Biochemist: How does a binder grip an exposed strand whose backbone offers hydrogen bonds but whose surroundings are mostly greasy? That is the problem posed by this Nudix hydrolase domain-containing protein from Burkholderiaceae.

The target sequence is: MKERATIVCRQDDKVLLVSRDGNRWALPGGILKRGETPLAAARRELAEETTLHGMCPTYLFLFGGLNKHHHVFGVDVPASRVPKPGQEIVRCRWFDWRAVAHLPVSVPTRHIITLTFSDGAPPRHVAGD

The starting minibinder, 63 residues long, is: MTLDEKVIKYVLSQEPDNGTAPRVVLTKKPNSILARIFRMDGKEWALIAVIFFDKADIEILRQ

Computed backbone of the complex, before any changes:
């Protein structure tokens, strides 16, 4: 089981995406190091990939499949803080979250962004009690 | 067991028991299932986990 920290950085309706190749976009994040908590990984990866140091991510939810878990965190980034590409990132950019439907992103990334920005209660009746 | 029951059983096995029952909502498409898991937090349901099953995952669950 691979565990990842994944960070949804937000300014109003915009989400921060990073690119390693200039063509495909992803949320900031990465695989947890041995013994590393998800929160520590979220802070480390955010700083490494975007130079946003000293941010305080808030845990949102676990997003997973049979083989991989994303520990999803949210960060409200003040307008005074400007992300810059770090580590192996070549581009760092704010997108309106609705534009993600037209971007080359992974299926998990698209779901995570939609879940984070959409306001909604669960349906009034659900499976499993 | 039905596919839905297998999905719910898997999803519930991944959640720790803290004395509240989670709610599971399935969104099904021909080649994928998205499971959203909610748990009561005070007076409101909070999304705590999402599990996405692609076509390969569904095949594994069936046999």
């Amino acid at each position: 089981m691979k565990e990842r920290a994944t960070i949804v950085c937000r300014q109003d309706d915009k989400v921060l995406l990073v690119s390693r190749d200039g063509n495909r976009w992803a949320l900031p994040g990465g695989i947890l190091k041995r013994g590393e908590t998800p929160l520590a990984a979220a802070r480390r990866e955010l700083a490494e990939e975007t130079t946003l140091h000293g941010m305080c991510p808030t845990y949102l939810f676990l997003f997973g499949g049979l083989n991989k878990h994303h520990h999803v965190f949210g960060v409200d980034v003040p307008a005074s803080r400007v992300p810059k590409p770090g580590q192996e990132i070549v581009r760092c950019r704010w997108f309106d979250w609705r534009a993600v439907a037209h971007l080359p992103v992974s299926v998990p990334t698209r779901h995570i962004i939609t879940l984070t920005f959409s306001d909604g209660a669960p349906p009034r009746h659900v499976a499993g009690d | 067991m039905t596919l839905d029951e297998k999905v719910i059983k898997y999803v519930l096995s991944q959640e720790p028991d803290n004395g509240t029952a989670p709610r599971v909502v399935l969104t099904k498409k021909p080649n994928s299932i998205l499971a959203r898991i909610f748990r009561m937090d005070g007076k409101e349901w909070a999304l705590i986990a999402v599990i996405f099953f692609d076509k390969a995952d569904i095949e594994i669950l069936r046999q």

Structural biologist: The structures and outcomes here are all computed predictions, not measurements. The binder's third strand pairs with the target's strand, with I48, V50 and F52 making backbone hydrogen bonds to target L62 and G64. Binder side chains also cover target F61, F63, L66 and P122. Each design mutates the best binder so far, the parent sequence.

Biochemist: Does R23E with A49I strengthen the binder's hold?

Structural biologist: No, predicted binding gets weaker. In the parent sequence, R23 on the first strand grazes target R124, and A49 on the third rests against target L62. The variant cannot be placed reliably, so contacts don't reveal which mutation is responsible.

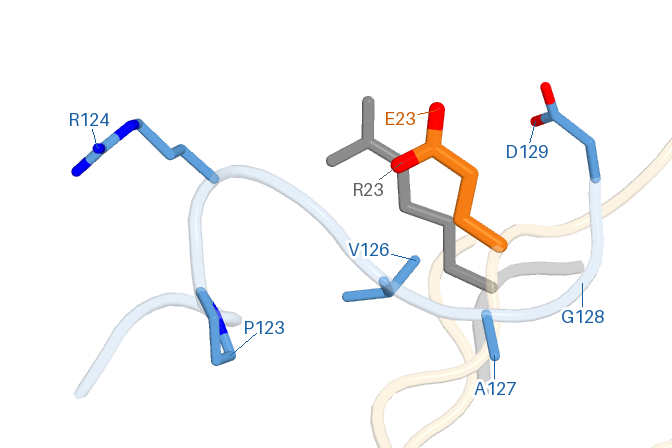
R23E overlaid on the parent pose near target R124, V126 and D129, with the old side chain gray, the new one orange and target residues blue. These views use one predicted model apiece and draw its polar contacts as dashes; the discussion ignores those that don't recur across predictions.

Biochemist: Is the I48F variant a weaker or stronger partner?

Structural biologist: Neither, by prediction. Both residues make the same backbone hydrogen bond to target L62, which suggests the side chain matters little here. I48 stays.

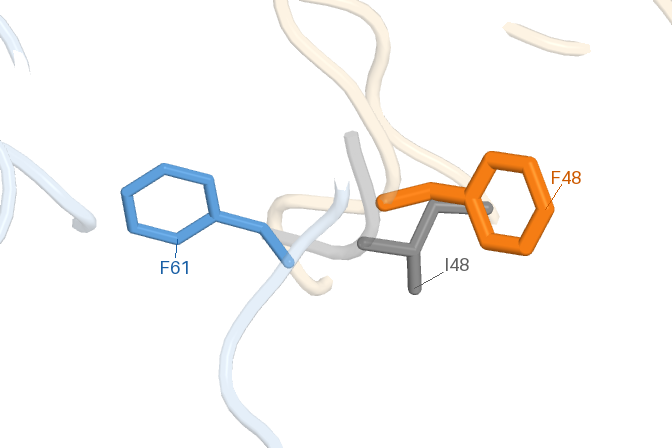
I48F beside target F61.

Biochemist: Up, down, or flat: binding after V50A?

Structural biologist: Up, by a large predicted margin. Valine contacts target F61, F63 and L115. Alanine touches only F63 of those, but keeps the backbone bonds to target L62 and G64. A smaller side chain may let the paired strands settle together without crowding. V50A enters the parent sequence.

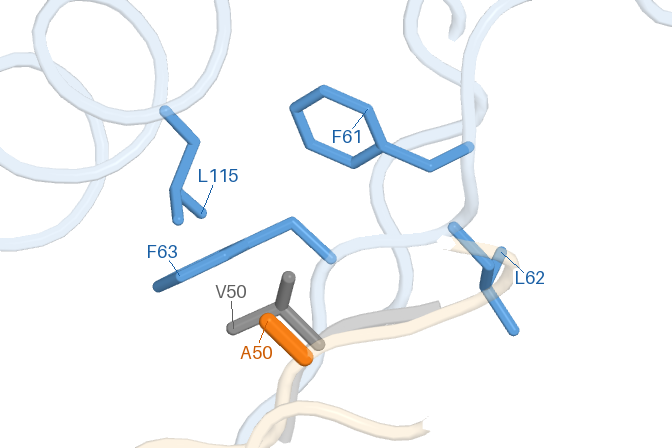
V50A among target F61, L62, F63 and L115.

Biochemist: Does L47R with F52W leave binding intact?

Structural biologist: No, it impairs predicted binding. On the third strand, R47 keeps leucine's contacts with target F61 and L115, adding a hydrogen bond to the latter's backbone and a salt bridge to target D119. W52 keeps phenylalanine's contacts and also reaches target P108. The additions don't explain the loss, though partly burying a charge or fitting a larger ring could carry a cost.

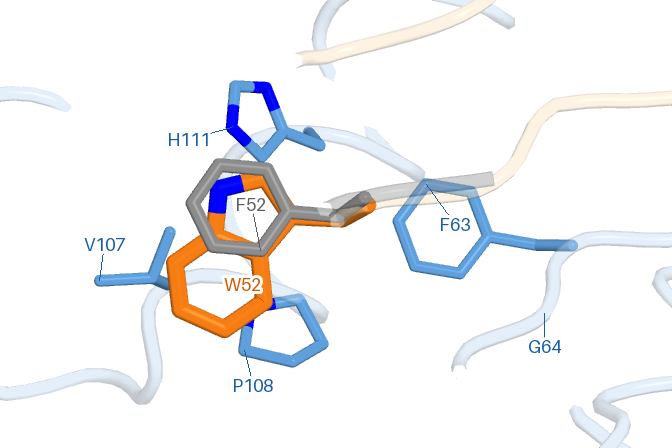
F52W with target F63, V107, P108 and H111.

Biochemist: Would L34F with F38H bind less well than the parent sequence?

Structural biologist: Yes, less well in the prediction. Both sit on the second strand. L34 only brushes target F63 and H111, whereas F34 presses against both and target L115. H38 trades phenylalanine's packing on target G120, A121 and P122 for a hydrogen bond to target D119. Losing that nonpolar cover may outweigh the gains, but the two effects aren't separated.

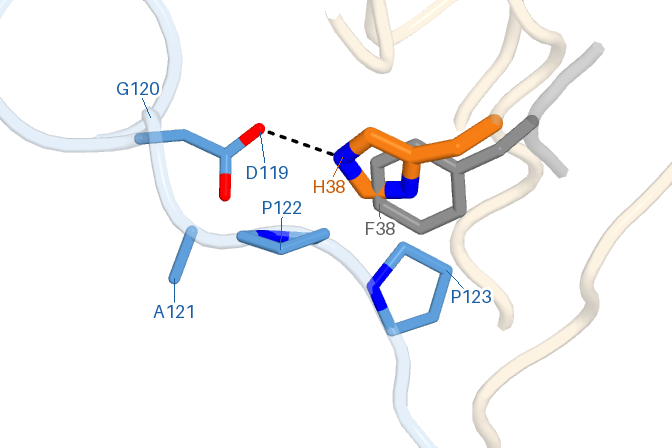
F38H beside the target loop from D119 to P123.

Biochemist: Would V25L help or hurt the interaction?

Structural biologist: Neither, really, as modelled. On the first strand, valine skims target P122, while the longer leucine lies against target P123. That contact seems to add little, and V25 stays.

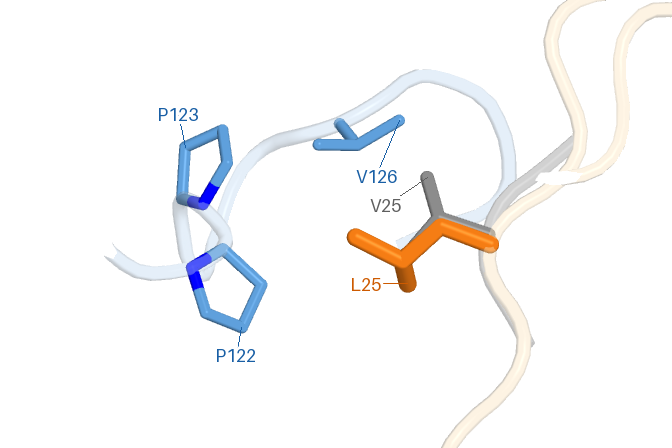
V25L near target P122, P123 and V126.

Biochemist: Does F38H with A50N strengthen the hold?

Structural biologist: No, predicted binding gets far weaker. The binder adopts a different pose: H38 has no stable partner, and N50 makes backbone bonds to target A101 and V105 instead of L62 and G64. A polar amide plausibly suits alanine's greasy surroundings poorly, though F38H may share the blame.

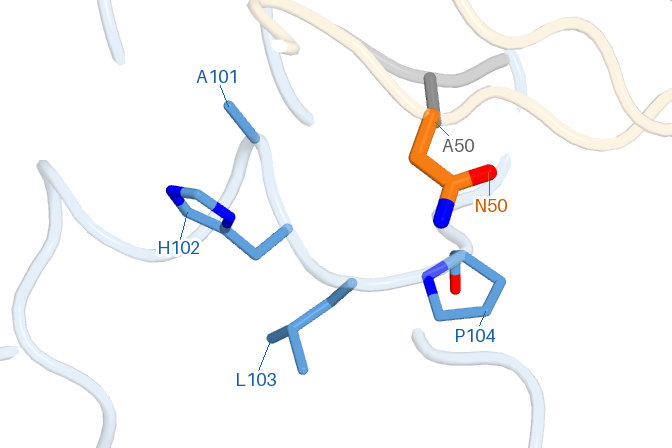
A50N, with the old binder laid onto the new pose near target A101, H102, L103 and P104.

Biochemist: Is the variant with I48H and A50I a weaker or stronger partner?

Structural biologist: Far weaker, the prediction suggests. Both parent residues hydrogen-bond to the target strand, and the variant has no dependable pose. Crowding by isoleucine would fit alanine's advantage over valine, but I48H could also contribute.

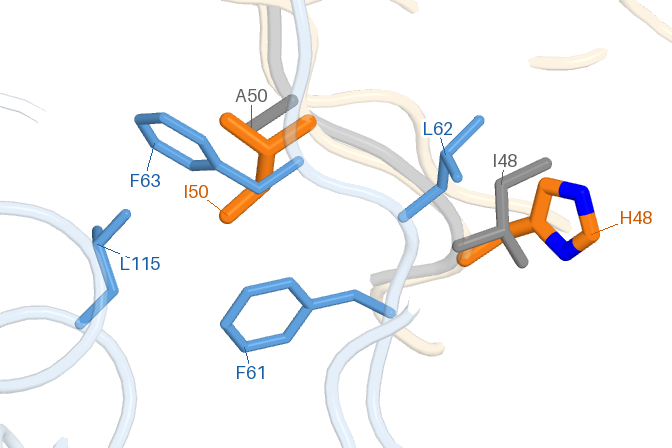
A50I and I48H with target F61, L62, F63 and L115.

Biochemist: Up, down, or flat after R36Y with I51T?

Structural biologist: Down, as computed. On the second strand, Y36 contacts target L115 as arginine does. On the third, T51 sits against target G64 and G65, which isoleucine scarcely reaches. These contacts don't account for the decline.

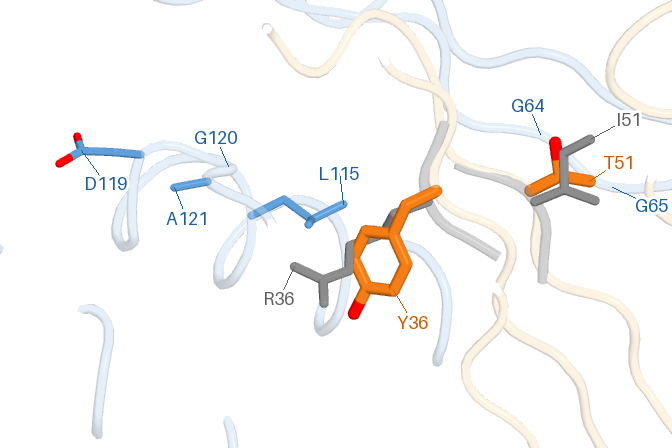
R36Y and I51T with target G64, G65, L115 and D119.

Biochemist: Does L47V with D57F leave binding intact?

Structural biologist: Yes, predicted binding is essentially untouched. The shorter V47 loses target L115 and only grazes target L60 and F61. On the second helix, F57 adds target G65 to aspartate's contact with target L66. The pose shifts, and binder Y10 leaves that leucine. Gains and losses may cancel, and neither mutation is kept.

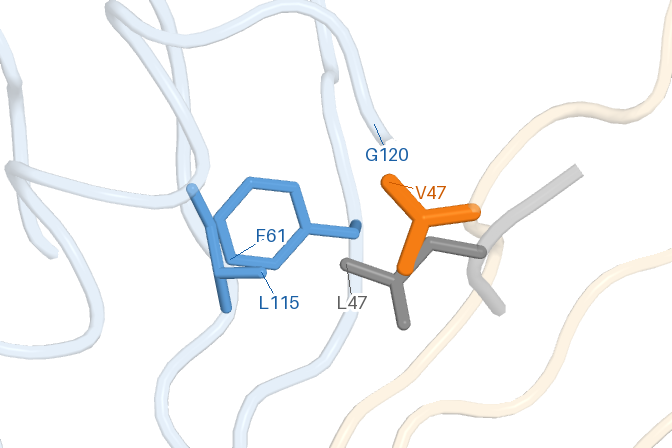
L47V near target F61, L115 and G120.

Biochemist: Would W45V with I51F bind less well than the parent sequence?

Structural biologist: No, it is predicted to bind far better. On the third strand, V45 retains tryptophan's contact with target P122, while F51 lies against target G64 and G65, which isoleucine merely brushes. Glycines leave backbone exposed, a plausible seat for a flat ring. The binder's first helix also gains hydrogen bonds, from Y10 to the backbone of target G65 and from Q14 to target H69. Neither mutation can take sole credit, and both carry forward.

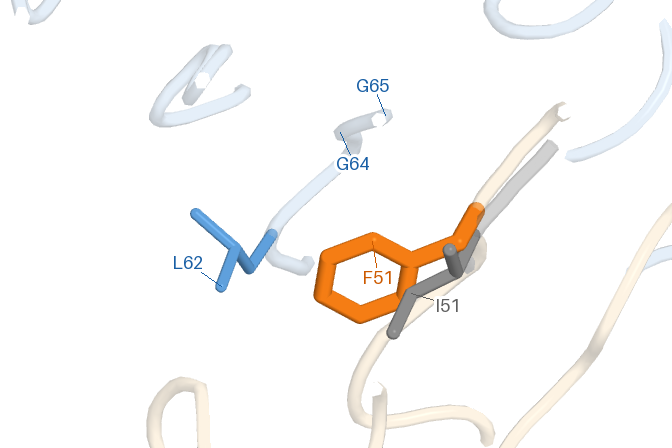
I51F beside target L62, G64 and G65.

Biochemist: Would E15A with R23T help or hurt?

Structural biologist: Help, according to the prediction. Binder loop position 15 hardly touches target L62 either way, but T23 meets target V126, where arginine has no steady partner. Binder P16, A50 and F52 also gain packing against target L62, L115 and F63, respectively. Removing two long, charged side chains may allow closer seating. Both mutations join the parent sequence.

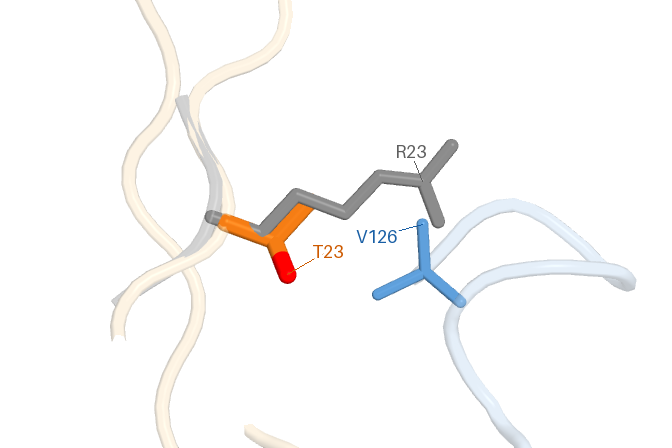
R23T beside target V126.

Biochemist: Does F51N with F52H strengthen the hold?

Structural biologist: No, modelled binding gets far weaker. In the parent sequence, F51 covers target G64, and F52 nestles among target F63, V107 and H111. The variant has no reliable placement, so I can only infer that these more polar side chains replace that packing poorly.

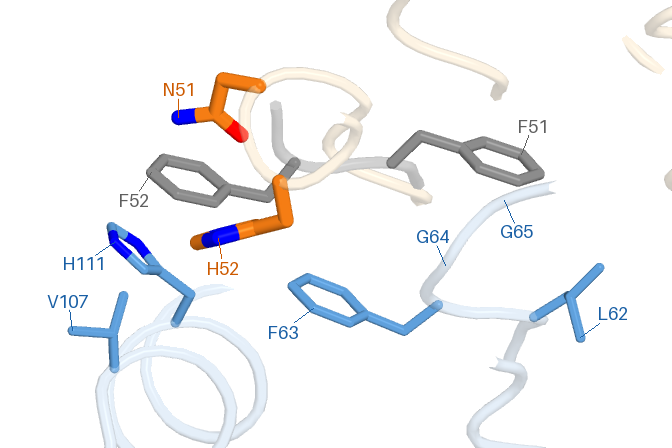
F52H and F51N with target F63, G64, V107 and H111.

Biochemist: Is the variant with F53W and D57I a weaker or stronger partner?

Structural biologist: Much weaker, it appears from the prediction. Binder F53, on the third strand, and D57 both contact target L66, with F53 also covering target G65. Extra bulk might crowd that loop, but without a trustworthy pose this is conjecture.

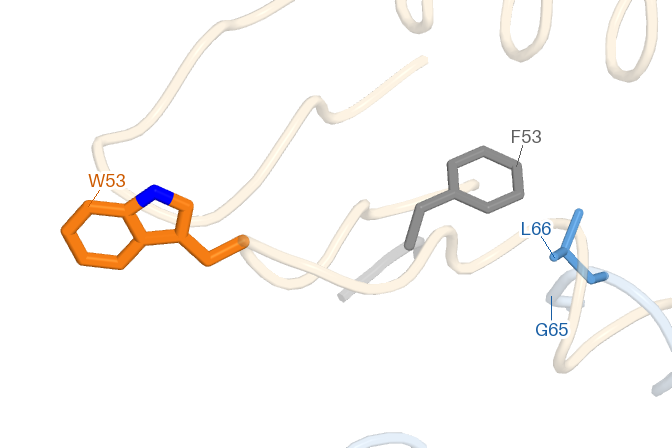
F53W overlaid on the parent pose beside target G65 and L66.

Biochemist: Up, down, or flat after Q14T with V45L?

Structural biologist: Flat, as predicted. The shorter T14 loses glutamine's hydrogen bond to target H69, and L45 keeps target P122 but loses target A127. Neither lost contact seems essential, and the parent sequence stands.

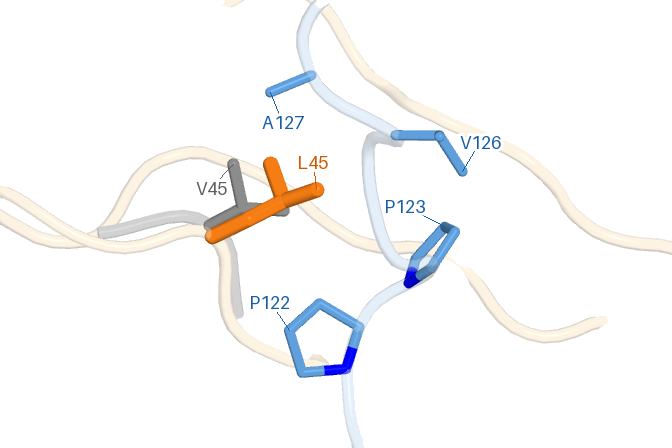
V45L near target P122, P123, V126 and A127.

Biochemist: Does Q14F with D57E leave binding intact?

Structural biologist: No, it severely impairs computed binding. Phenylalanine cannot make glutamine's hydrogen bond to target H69, and glutamate lengthens a side chain that rests on target L66. The design with T14 tolerates losing that bond, so ring bulk or D57E seems a likelier cause, though no reliable pose settles it.

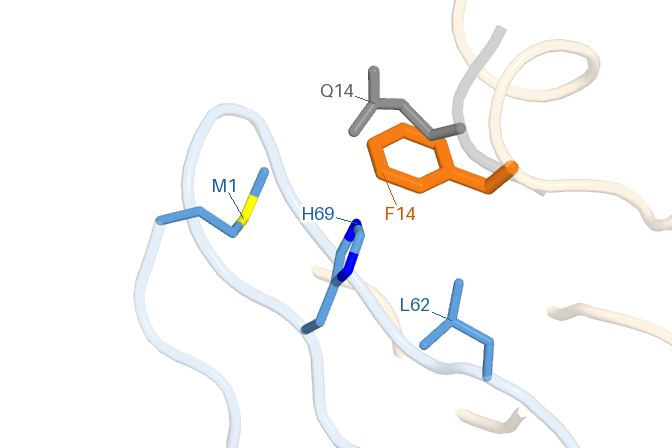
Q14F overlaid on the parent pose near target M1, L62 and H69.

Biochemist: Would R36V with A50K bind less well than the parent sequence?

Structural biologist: Yes, it is expected to bind far less well. V36 gives up arginine's packing on target L115 and its hydrogen bond to the backbone of target D119. K50 keeps alanine's contacts, but binder L34 loses target H111, and binder F38 loses target A121 and P123. A long, charged lysine may fit poorly there, although losing arginine could matter too.

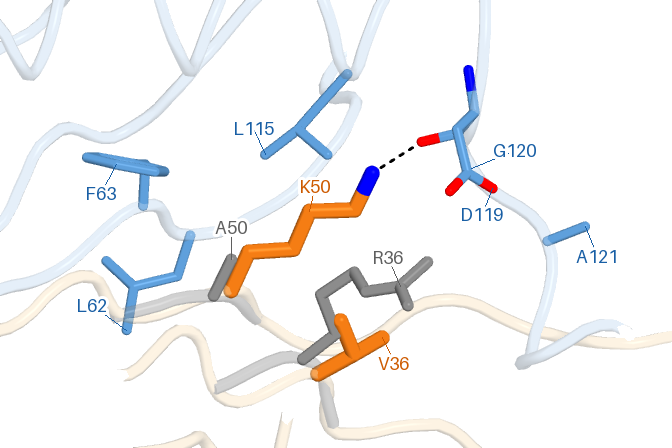
A50K and R36V with target L62, F63, L115 and D119.

Biochemist: Which design comes out best overall?

Structural biologist: The one carrying E15A, R23T, W45V, V50A and I51F. It is predicted to bind far better than the start, with a confidently modelled interface.

Its sequence is: MTLDEKVIKYVLSQAPDNGTAPTVVLTKKPNSILARIFRMDGKEVALIAAFFFDKADIEILRQ

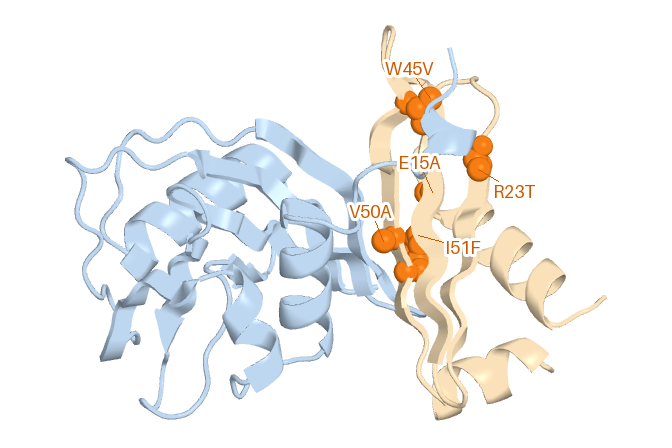
The final complex, with the target pale blue, the binder pale orange and side chains that differ from the start as orange spheres.

Biochemist: So what does this target want from a binder?

Structural biologist: The predictions favor a strand whose positions 48, 50 and 52 pair with the backbone of target L62 and G64. Binder position 48 accepts isoleucine or phenylalanine, while the clearest preference is for a small alanine at 50, facing target F63 and L115.

The evidence for other preferences comes mostly from paired mutations. It favors phenylalanines at binder positions 51 to 53, covering target G64 to L66 and the patch formed by target F63, V107 and H111. Binder R36 and F38 hold target L115 and the following loop, while modest side chains at binder positions 23 and 45 meet target V126 and P122.

The predictions argue against larger residues at binder position 50 and polar replacements for those phenylalanines, and suggest caution with extra bulk at 14, 52 and 53. They favor a close, uncrowded fit along the paired strands, and an added hydrogen bond or salt bridge is no guarantee of improvement.